Q: The target is the type III secretion protein HrpB1 from Burkholderiaceae: MHRSGGTSANRAASDAALPAHPSYAQCRDEVVGMLLKIFSLGLKDAPREDLEDILLALRVLRRDALALELGEVRLRIRETDWIGAVRLLKRLESVDKSNAASIALLAGCLFKLQDDEWRRYVANLLGDGANGAALALVSRFIETSETVRHLPNGPAVDDLRTRIADVLRTGGMSTY

The starting binder is a 64-residue minibinder: MKKFKIKKDQSKEELILQLAEYFEKNGVPDGQDFLKGIYFVFKNSSLATVKTIVKIAVRYVEEQ

Backbone model:
């Protein structure tokens, strides 16, 4: 006779706030992707309450996707809730220190809070070996110059690195 | 040409069915599976929230 492997069969699941419909628990990635695109387009002008409902729907379909957590962060950034965004991003960092997009957003939010810790995260991105998407993302927070917008073919990664390194060195304020 | 219009008296179910026809006529891949997922998830959402999501989905299709 085999032994029962656990005693947890009698416990209620603590995280089962909304049970997923069984046929949608295996929902195709294309459906989730389209909901994420709808969310991303909605960040431009949809009410916060509607965006929160889309995020709730995405949690029913996927419990712990990174894109879902970054969606929550982006909503807080849209609402200028820098402290709330930093709290979420630091939790994400504690789980995965290597995500360049999360590091870029964290640096940007800390810069908006005037928290000098942003410098450490920017230095991390610069040392990481040319993640151009992450550098472009953080530049939207810390770069105010229109010079990058004058480049007709888009900025090269080396140009972005140079400009961001200059901001890091000066802190947006020249050394005397 | 293929305009999508929300009517004043539409229920959530009618609106989602209308979106399904719009997706099919515009060749949206996997549109029926997407709309089944949307309907299941949004059954507890307000009509206002469903209208917002439908408007964004239509805009996405029109900008392709």
């Amino acid at each position: 006779m085999h032994r029962s492997g656990g005693t947890s069969a009698n416990r209620a699941a603590s995280d089962a706030a909304l049970p997923a419909h069984p046929s949608y628990a295996q929902c195709r990635d294309e459906v989730v992707g389209m909901l994420l695109k709808i969310f991303s387009l909605g960040l431009k002008d949809a009410p916060r309450e509607d965006l929160e409902d889309i995020l709730l729907a995405l949690r029913v379909l996927r419990r712990d996707a990174l894109a879902l957590e970054l969606g929550e962060v982006r909503l807080r950034i849209r609402e200028t809730d820098w402290i709330g965004a930093v709290r979420l991003l630091k939790r994400l960092e504690s789980v995965d220190k290597s995500n360049a997009a999360s590091i870029a957003l964290l640096a940007g939010c800390l810069f908006k809070l005037q928290d000098d810790e942003w410098r450490r995260y920017v230095a991390n991105l610069l040392g990481d070996g040319a993640n151009g998407a992450a550098l472009a993302l953080v530049s939207r927070f810390i770069e105010t110059s229109e010079t990058v917008r004058h480049l007709p073919n888009g900025p090269a990664v080396d140009d972005l690195r140079t400009r961001i390194a200059d901001v890091l060195r000066t802190g947006g304020m020249s050394t005397y | 040409m293929k305009k999508f219009k929300i009517k004043k008296d539409q229920s959530k179910e009618e609106l989602i069915l209308q979106l399904a026809e719009y997706f099919e006529k515009n060749g949206v891949p996997d549109g029926q599976d997407f709309l089944k997922g949307i309907y299941f998830v949004f059954k507890n959402s307000s009509l206002a929230t469903v209208k917002t999501i439908v408007k964004i989905a239509v805009r996405y299709v029109e900008e392709q």

Where do they meet?

A: The binder's second and third helices lie across a greasy, mostly helical target surface that includes Val31, Met34, Leu35, Ile38, Ile54 and Ala57. The target's Arg28, Glu30, Asp45, Asp50 and Asp53 add charge around it. All structures and changes in binding described here are predictions, not measurements.

Q: Would editing the binder's aspartate 30 to leucine and phenylalanine 42 to leucine be expected to raise or lower binding?

A: Neither; it likely stays about the same, so the start remains the running best. Position 30, in a loop, gives up a salt bridge to target Arg28 and an awkward closeness to Glu30, and packs on Met34 instead. Position 42, in the second helix, loses target Ala57. Gains and losses may cancel.

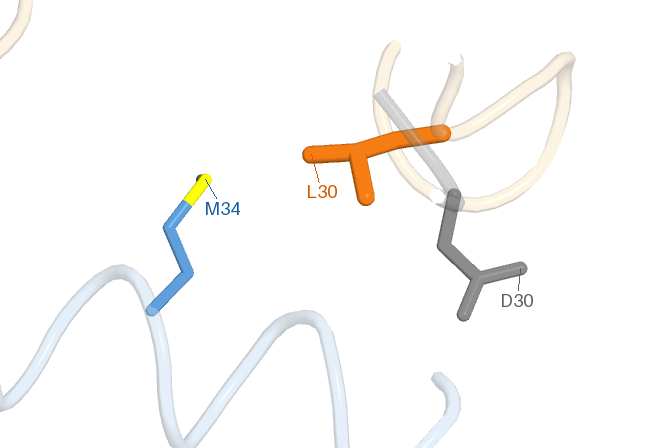
Aspartate 30 to leucine near target Met34, with the old side chain gray, the new one orange and target residues blue. Each close-up shows one of several predicted models, with close polar atoms joined by dashes; a bond that most other predictions lack is treated as absent in the text.

Q: Is the valine 58 to alanine variant predicted to retain less affinity than the running best?

A: No, about the same, and it is not kept. Neither side chain holds a contact with the target from this third-helix position, though binder Phe40 picks up target Ser23.

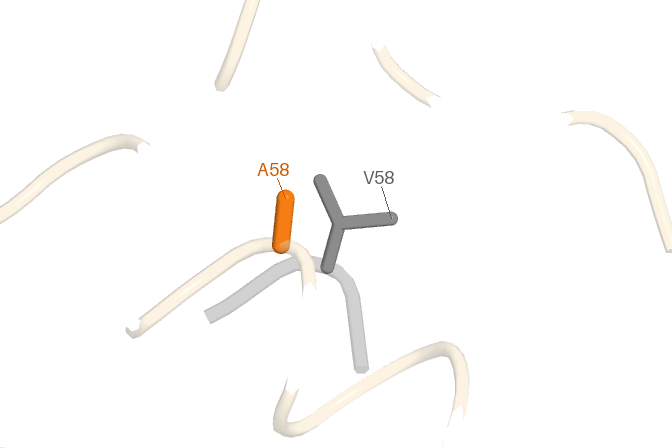
Valine 58 to alanine, with no target residue close enough to draw.

Q: Should phenylalanine 40 to methionine with arginine 59 to glutamate go into affinity maturation?

A: No; the pair is predicted to undermine binding. Binder Phe40 rests on target Tyr24, and binder Arg59 pairs with target Asp45. The variant has no reliable placement. Glutamate might repel Asp45, but the edits cannot be separated here.

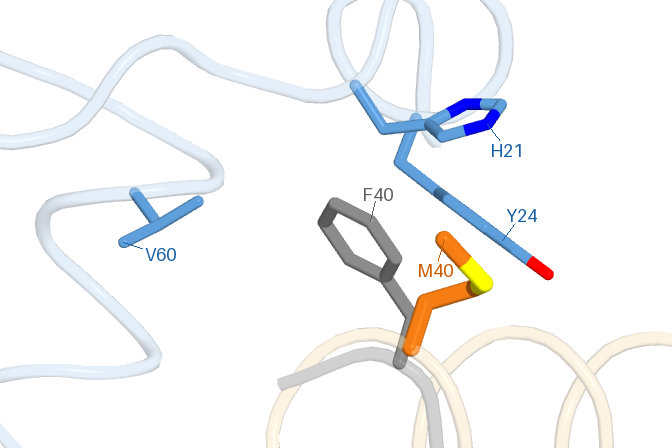
Phenylalanine 40 to methionine, laid onto the earlier pose near target His21, Tyr24 and Val60.

Q: Would aspartate 30 to glutamate with threonine 52 to lysine be expected to raise or lower binding?

A: Lower it, most likely. The variant cannot be placed with confidence. The first edit keeps the charge that pairs with target Arg28, while the second replaces a compact hydrogen-bond partner of target Asp50. Either could be responsible.

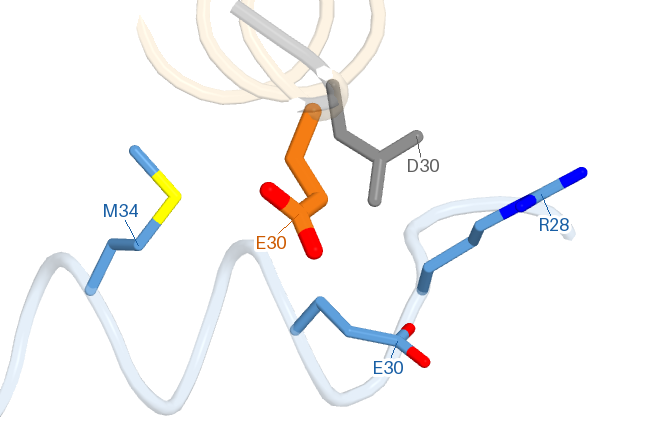
Aspartate 30 to glutamate near target Arg28, Glu30 and Met34.

Q: Is the variant with aspartate 33 to alanine and arginine 59 to serine predicted to retain less affinity?

A: Yes, it is, and its position on the target is uncertain. The original side chains form salt bridges with target Arg28 and Asp45 respectively, and losing both may be too much.

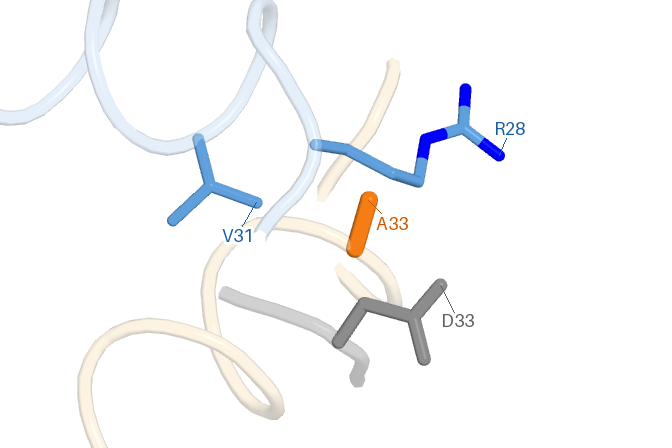
Aspartate 33 to alanine near target Arg28 and Val31.

Q: Should serine 11 to threonine with isoleucine 56 to leucine go forward?

A: Yes; predicted binding rises greatly, making this the running best. Loop position 11 has no lasting target contact either way. In the third helix, Ile56 meets only target Ile38, whereas leucine also reaches Leu41 and Gly42, and binder Tyr60 gains Ile38. Leucine branches farther from the backbone and plausibly fits better, though no trial tests it alone.

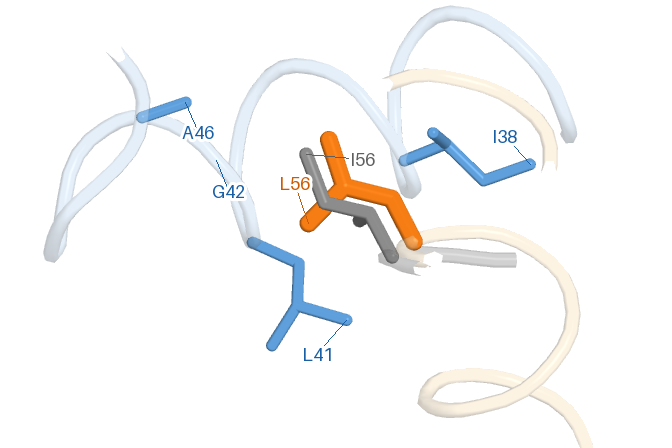
Isoleucine 56 to leucine among target Ile38, Leu41, Gly42 and Ala46.

Q: Relative to that design, would aspartate 30 to glycine be predicted to raise or lower binding?

A: Lower it, most likely. In this model both residues only graze target Glu30, and binder Tyr60 slips off target Ile38. The local contacts do not explain the drop; glycine may loosen the loop.

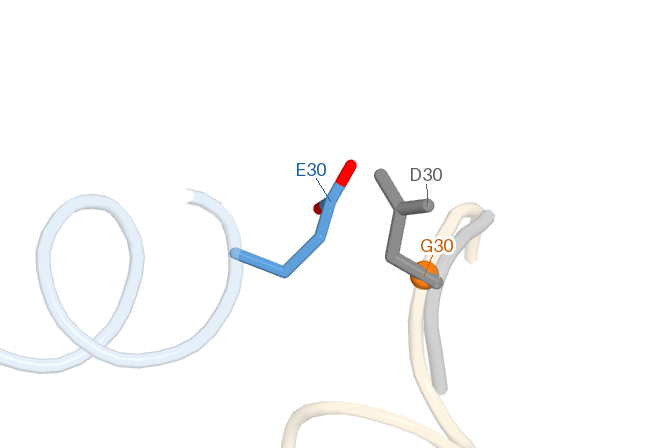
Aspartate 30 to glycine near target Glu30.

Q: Is the phenylalanine 42 to lysine variant expected to retain less affinity?

A: Yes, by prediction. The ring covers target Ile54 and Ala57, while lysine finds no stable partner. Leucine also loses contact here but is tolerated in its pair, so the trouble may be a charge beside a greasy patch.

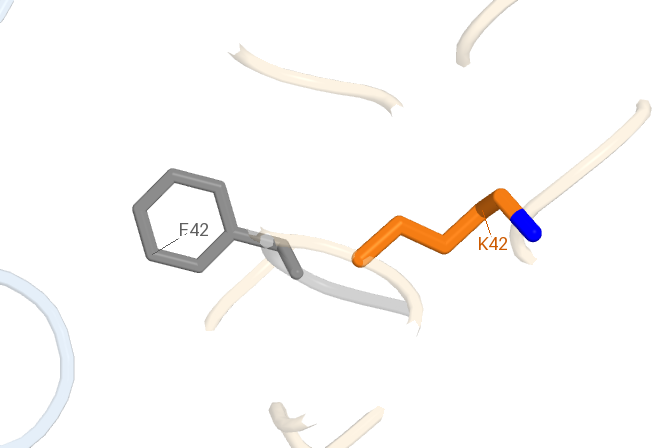
Phenylalanine 42 to lysine, with no target residue close enough to draw.

Q: Should alanine 48 to glycine with leucine 56 to alanine go forward?

A: No; they are expected to weaken binding. Position 48 only brushes target Asp50 either way. Ala56 keeps target Ile38 but cannot reach Leu41 or Gly42, and binder Ala57 takes over from Tyr60 against Ile38. Lost packing is a plausible cause, though glycine may also destabilize the third helix.

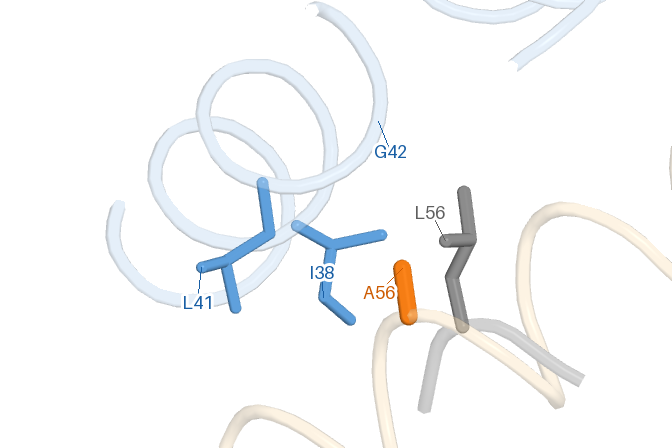
Leucine 56 to alanine near target Ile38, Leu41 and Gly42.

Q: Would aspartate 30 to asparagine with aspartate 33 to tryptophan be expected to raise or lower binding?

A: Lower it, most likely. Asn30 leans on target Glu30, and Trp33 exchanges the salt bridge to target Arg28 for contact with Pro22. Binder Tyr60 loses target Ile38. The new packing apparently fails to make up for this.

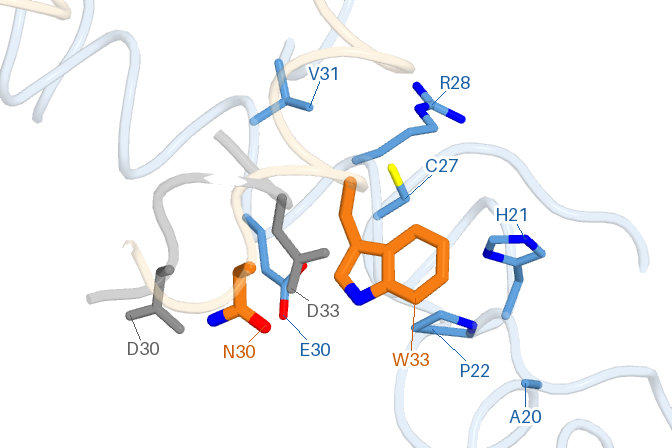
Aspartate 33 to tryptophan and aspartate 30 to asparagine near target Pro22, Arg28 and Glu30.

Q: Does the valine 41 to methionine variant retain less predicted affinity?

A: No, it is predicted to hold more, and becomes the running best. From the second helix, methionine keeps valine's contacts with target Ala57 and Leu61 and extends to Leu35. A longer, flexible hydrophobic chain seems to fill this space better, even though binder Thr49 lets go of target Asp53 and binder Tyr60 of target Ile38.

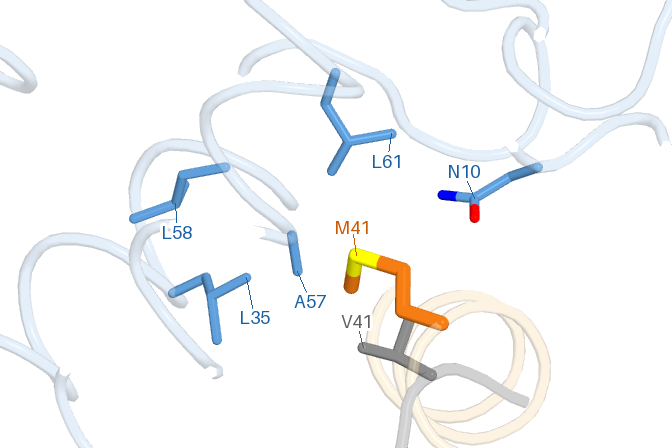
Valine 41 to methionine among target Leu35, Ala57 and Leu61.

Q: Should aspartate 30 to glycine with phenylalanine 42 to serine go forward?

A: No; predicted binding falls sharply. In the running best, binder Asp30 pairs with target Arg28, and binder Phe42 covers target Asp53, Ile54 and Ala57. Both small replacements lose their hold, and the binder shifts. Its Phe40 gains target Leu61 and its Thr49 trades packing on Asp50 for Asp53, apparently without compensating.

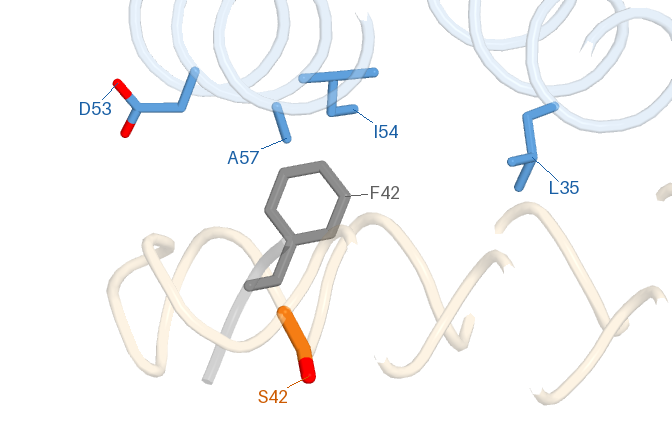
Phenylalanine 42 to serine near target Asp53, Ile54 and Ala57.

Q: Would aspartate 30 to lysine with glutamate 63 to leucine be predicted to raise or lower binding?

A: Lower it greatly, most likely. Lys30 forms a salt bridge with target Glu30, and Leu63, near the binder's end, packs on target Leu41, which glutamate only skims. But both binder salt bridges to target Arg28, from positions 30 and 33, vanish, and binder Phe42 loses target Ile54. Lysine may repel Arg28.

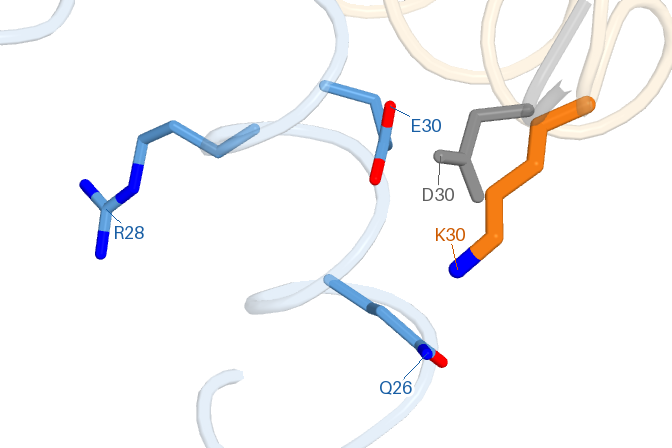
Aspartate 30 to lysine near target Gln26, Arg28 and Glu30.

Q: Is the variant with threonine 52 to glutamine and leucine 56 to lysine expected to retain less affinity?

A: Yes, far less is predicted, and no dependable pose emerges. Binder Thr52 hydrogen-bonds to target Asp50, and binder Leu56 nestles against target Ile38, Leu41 and Gly42. Burying a charge there is probably costly, though glutamine may contribute.

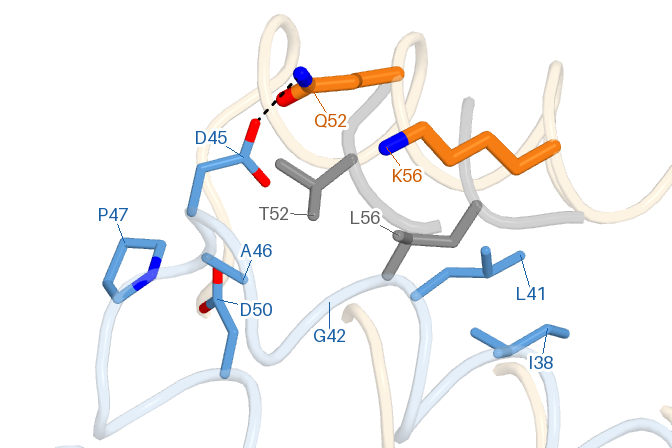
Leucine 56 to lysine and threonine 52 to glutamine near target Ile38, Leu41, Gly42 and Asp50.

Q: Should valine 28 to leucine with aspartate 33 to leucine go forward?

A: No; they are expected to undermine binding badly. Loop position 28 loses its faint touch on target Met34, and position 33 leaves target Arg28 for Cys27. The binder moves, and its Asp30 also parts from Arg28. Leaving that arginine unpaired may again be costly.

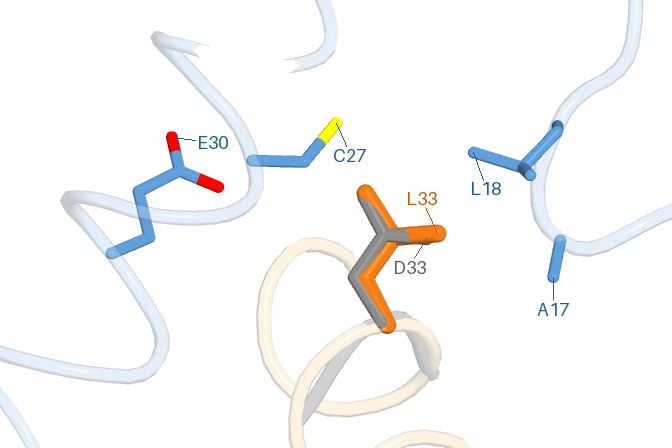
Aspartate 33 to leucine near target Cys27 and Glu30.

Q: Would methionine 41 to arginine be expected to raise or lower binding?

A: Lower it a great deal, most likely. Arginine touches target Leu56 and Ala57 but abandons Leu35 and Leu61. Binder Thr49 regains target Asp53 and binder Tyr60 regains target Ile38, yet a charge seems badly suited to this hydrophobic spot.

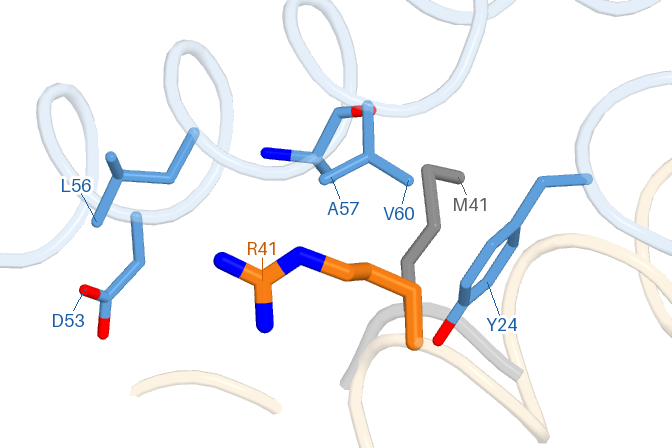
Methionine 41 to arginine near target Tyr24, Leu56 and Ala57.

Q: Does the variant with glycine 37 to valine and phenylalanine 40 to methionine retain less modelled affinity?

A: No, it is predicted to hold more, and becomes the running best. In the second helix, glycine scarcely reaches target Cys27, whereas valine packs against Tyr24, Cys27, Val31 and Leu61. Position 40 moves from target Ser23 to Tyr24. Valine probably fills a gap, though the gain belongs to the pair.

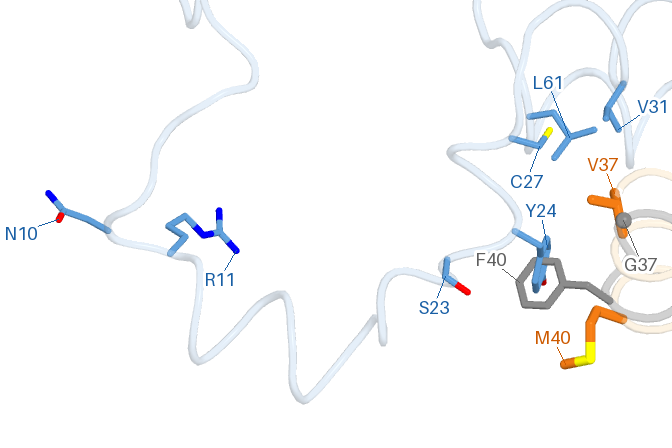
Glycine 37 to valine and phenylalanine 40 to methionine near target Tyr24, Cys27, Val31 and Leu61.

Q: Should methionine 41 to tryptophan with isoleucine 53 to tryptophan go forward?

A: No; modelled binding weakens. Position 41 keeps target Ala57 and Val60 but trades Tyr24 and Leu61 for the target's Leu56. Position 53 adds target Leu35 and Asp53 to Ile54. Meanwhile binder Phe42 loses target Asp53, Ile54 and Ala57, suggesting that the big rings crowd it out.

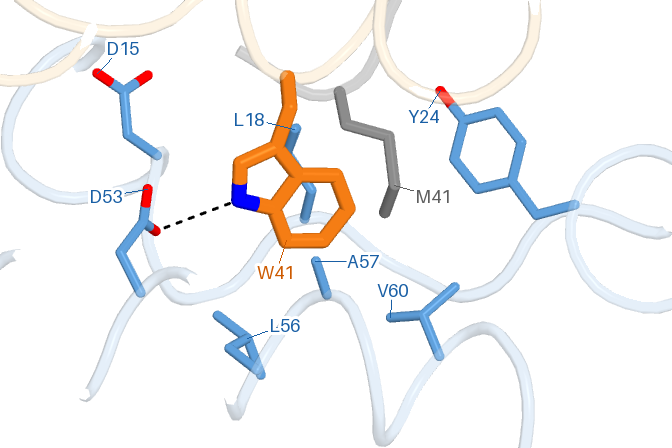
Methionine 41 to tryptophan near target Tyr24, Leu56, Ala57 and Val60.

Q: Would arginine 59 to glutamine with glutamate 63 to glutamine be predicted to raise or lower binding?

A: Neither; it likely stays about level, and the running best stands. Position 59 loses its salt bridge to target Asp45 and most of its contact with Leu41, which position 63 only grazes either way. That salt bridge seems dispensable here.

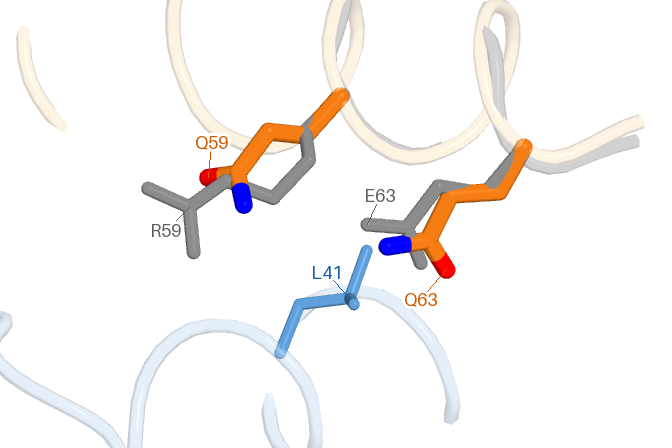
Arginine 59 to glutamine and glutamate 63 to glutamine near target Leu41.

Q: Which design is best overall?

A: The one carrying serine 11 to threonine, glycine 37 to valine, phenylalanine 40 to methionine, valine 41 to methionine and isoleucine 56 to leucine. It is predicted to bind far better than the start, with a confidently modelled interface.

Its sequence is: MKKFKIKKDQTKEELILQLAEYFEKNGVPDGQDFLKVIYMMFKNSSLATVKTIVKLAVRYVEEQ

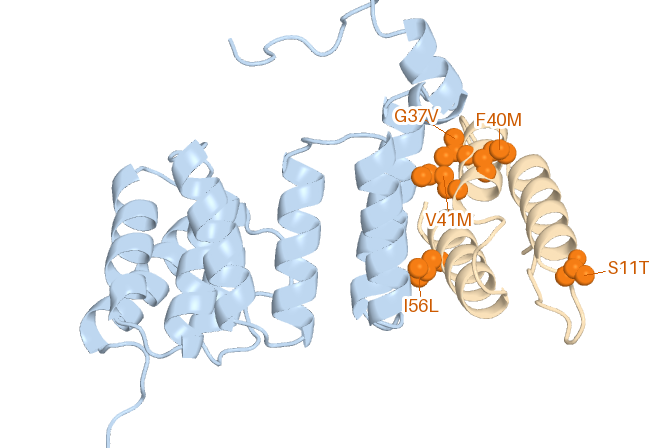
The final complex, target pale blue and binder pale orange, with side chains that differ from the start as orange spheres.

Q: What does this target want from a binder?

A: The predictions favor medium-sized hydrophobic side chains: binder Val37 against target Tyr24, Cys27, Val31 and Leu61, Met41 against Ala57, Val60 and Leu61, and Leu56 against Ile38, Leu41 and Gly42. Binder Phe34, Met40, Phe42, Ile53 and Tyr60 complete that surface.

At the edges, they favor keeping binder Asp30 and Asp33 near target Arg28, although only Asp30 pairs with it in the final model, and binder Thr49 and Thr52 hydrogen-bonded to target Asp50. They disfavor positive charge at binder positions 41, 42 and probably 56, glycine at 30, tiny side chains at 42 or 56, and tryptophans together at 41 and 53.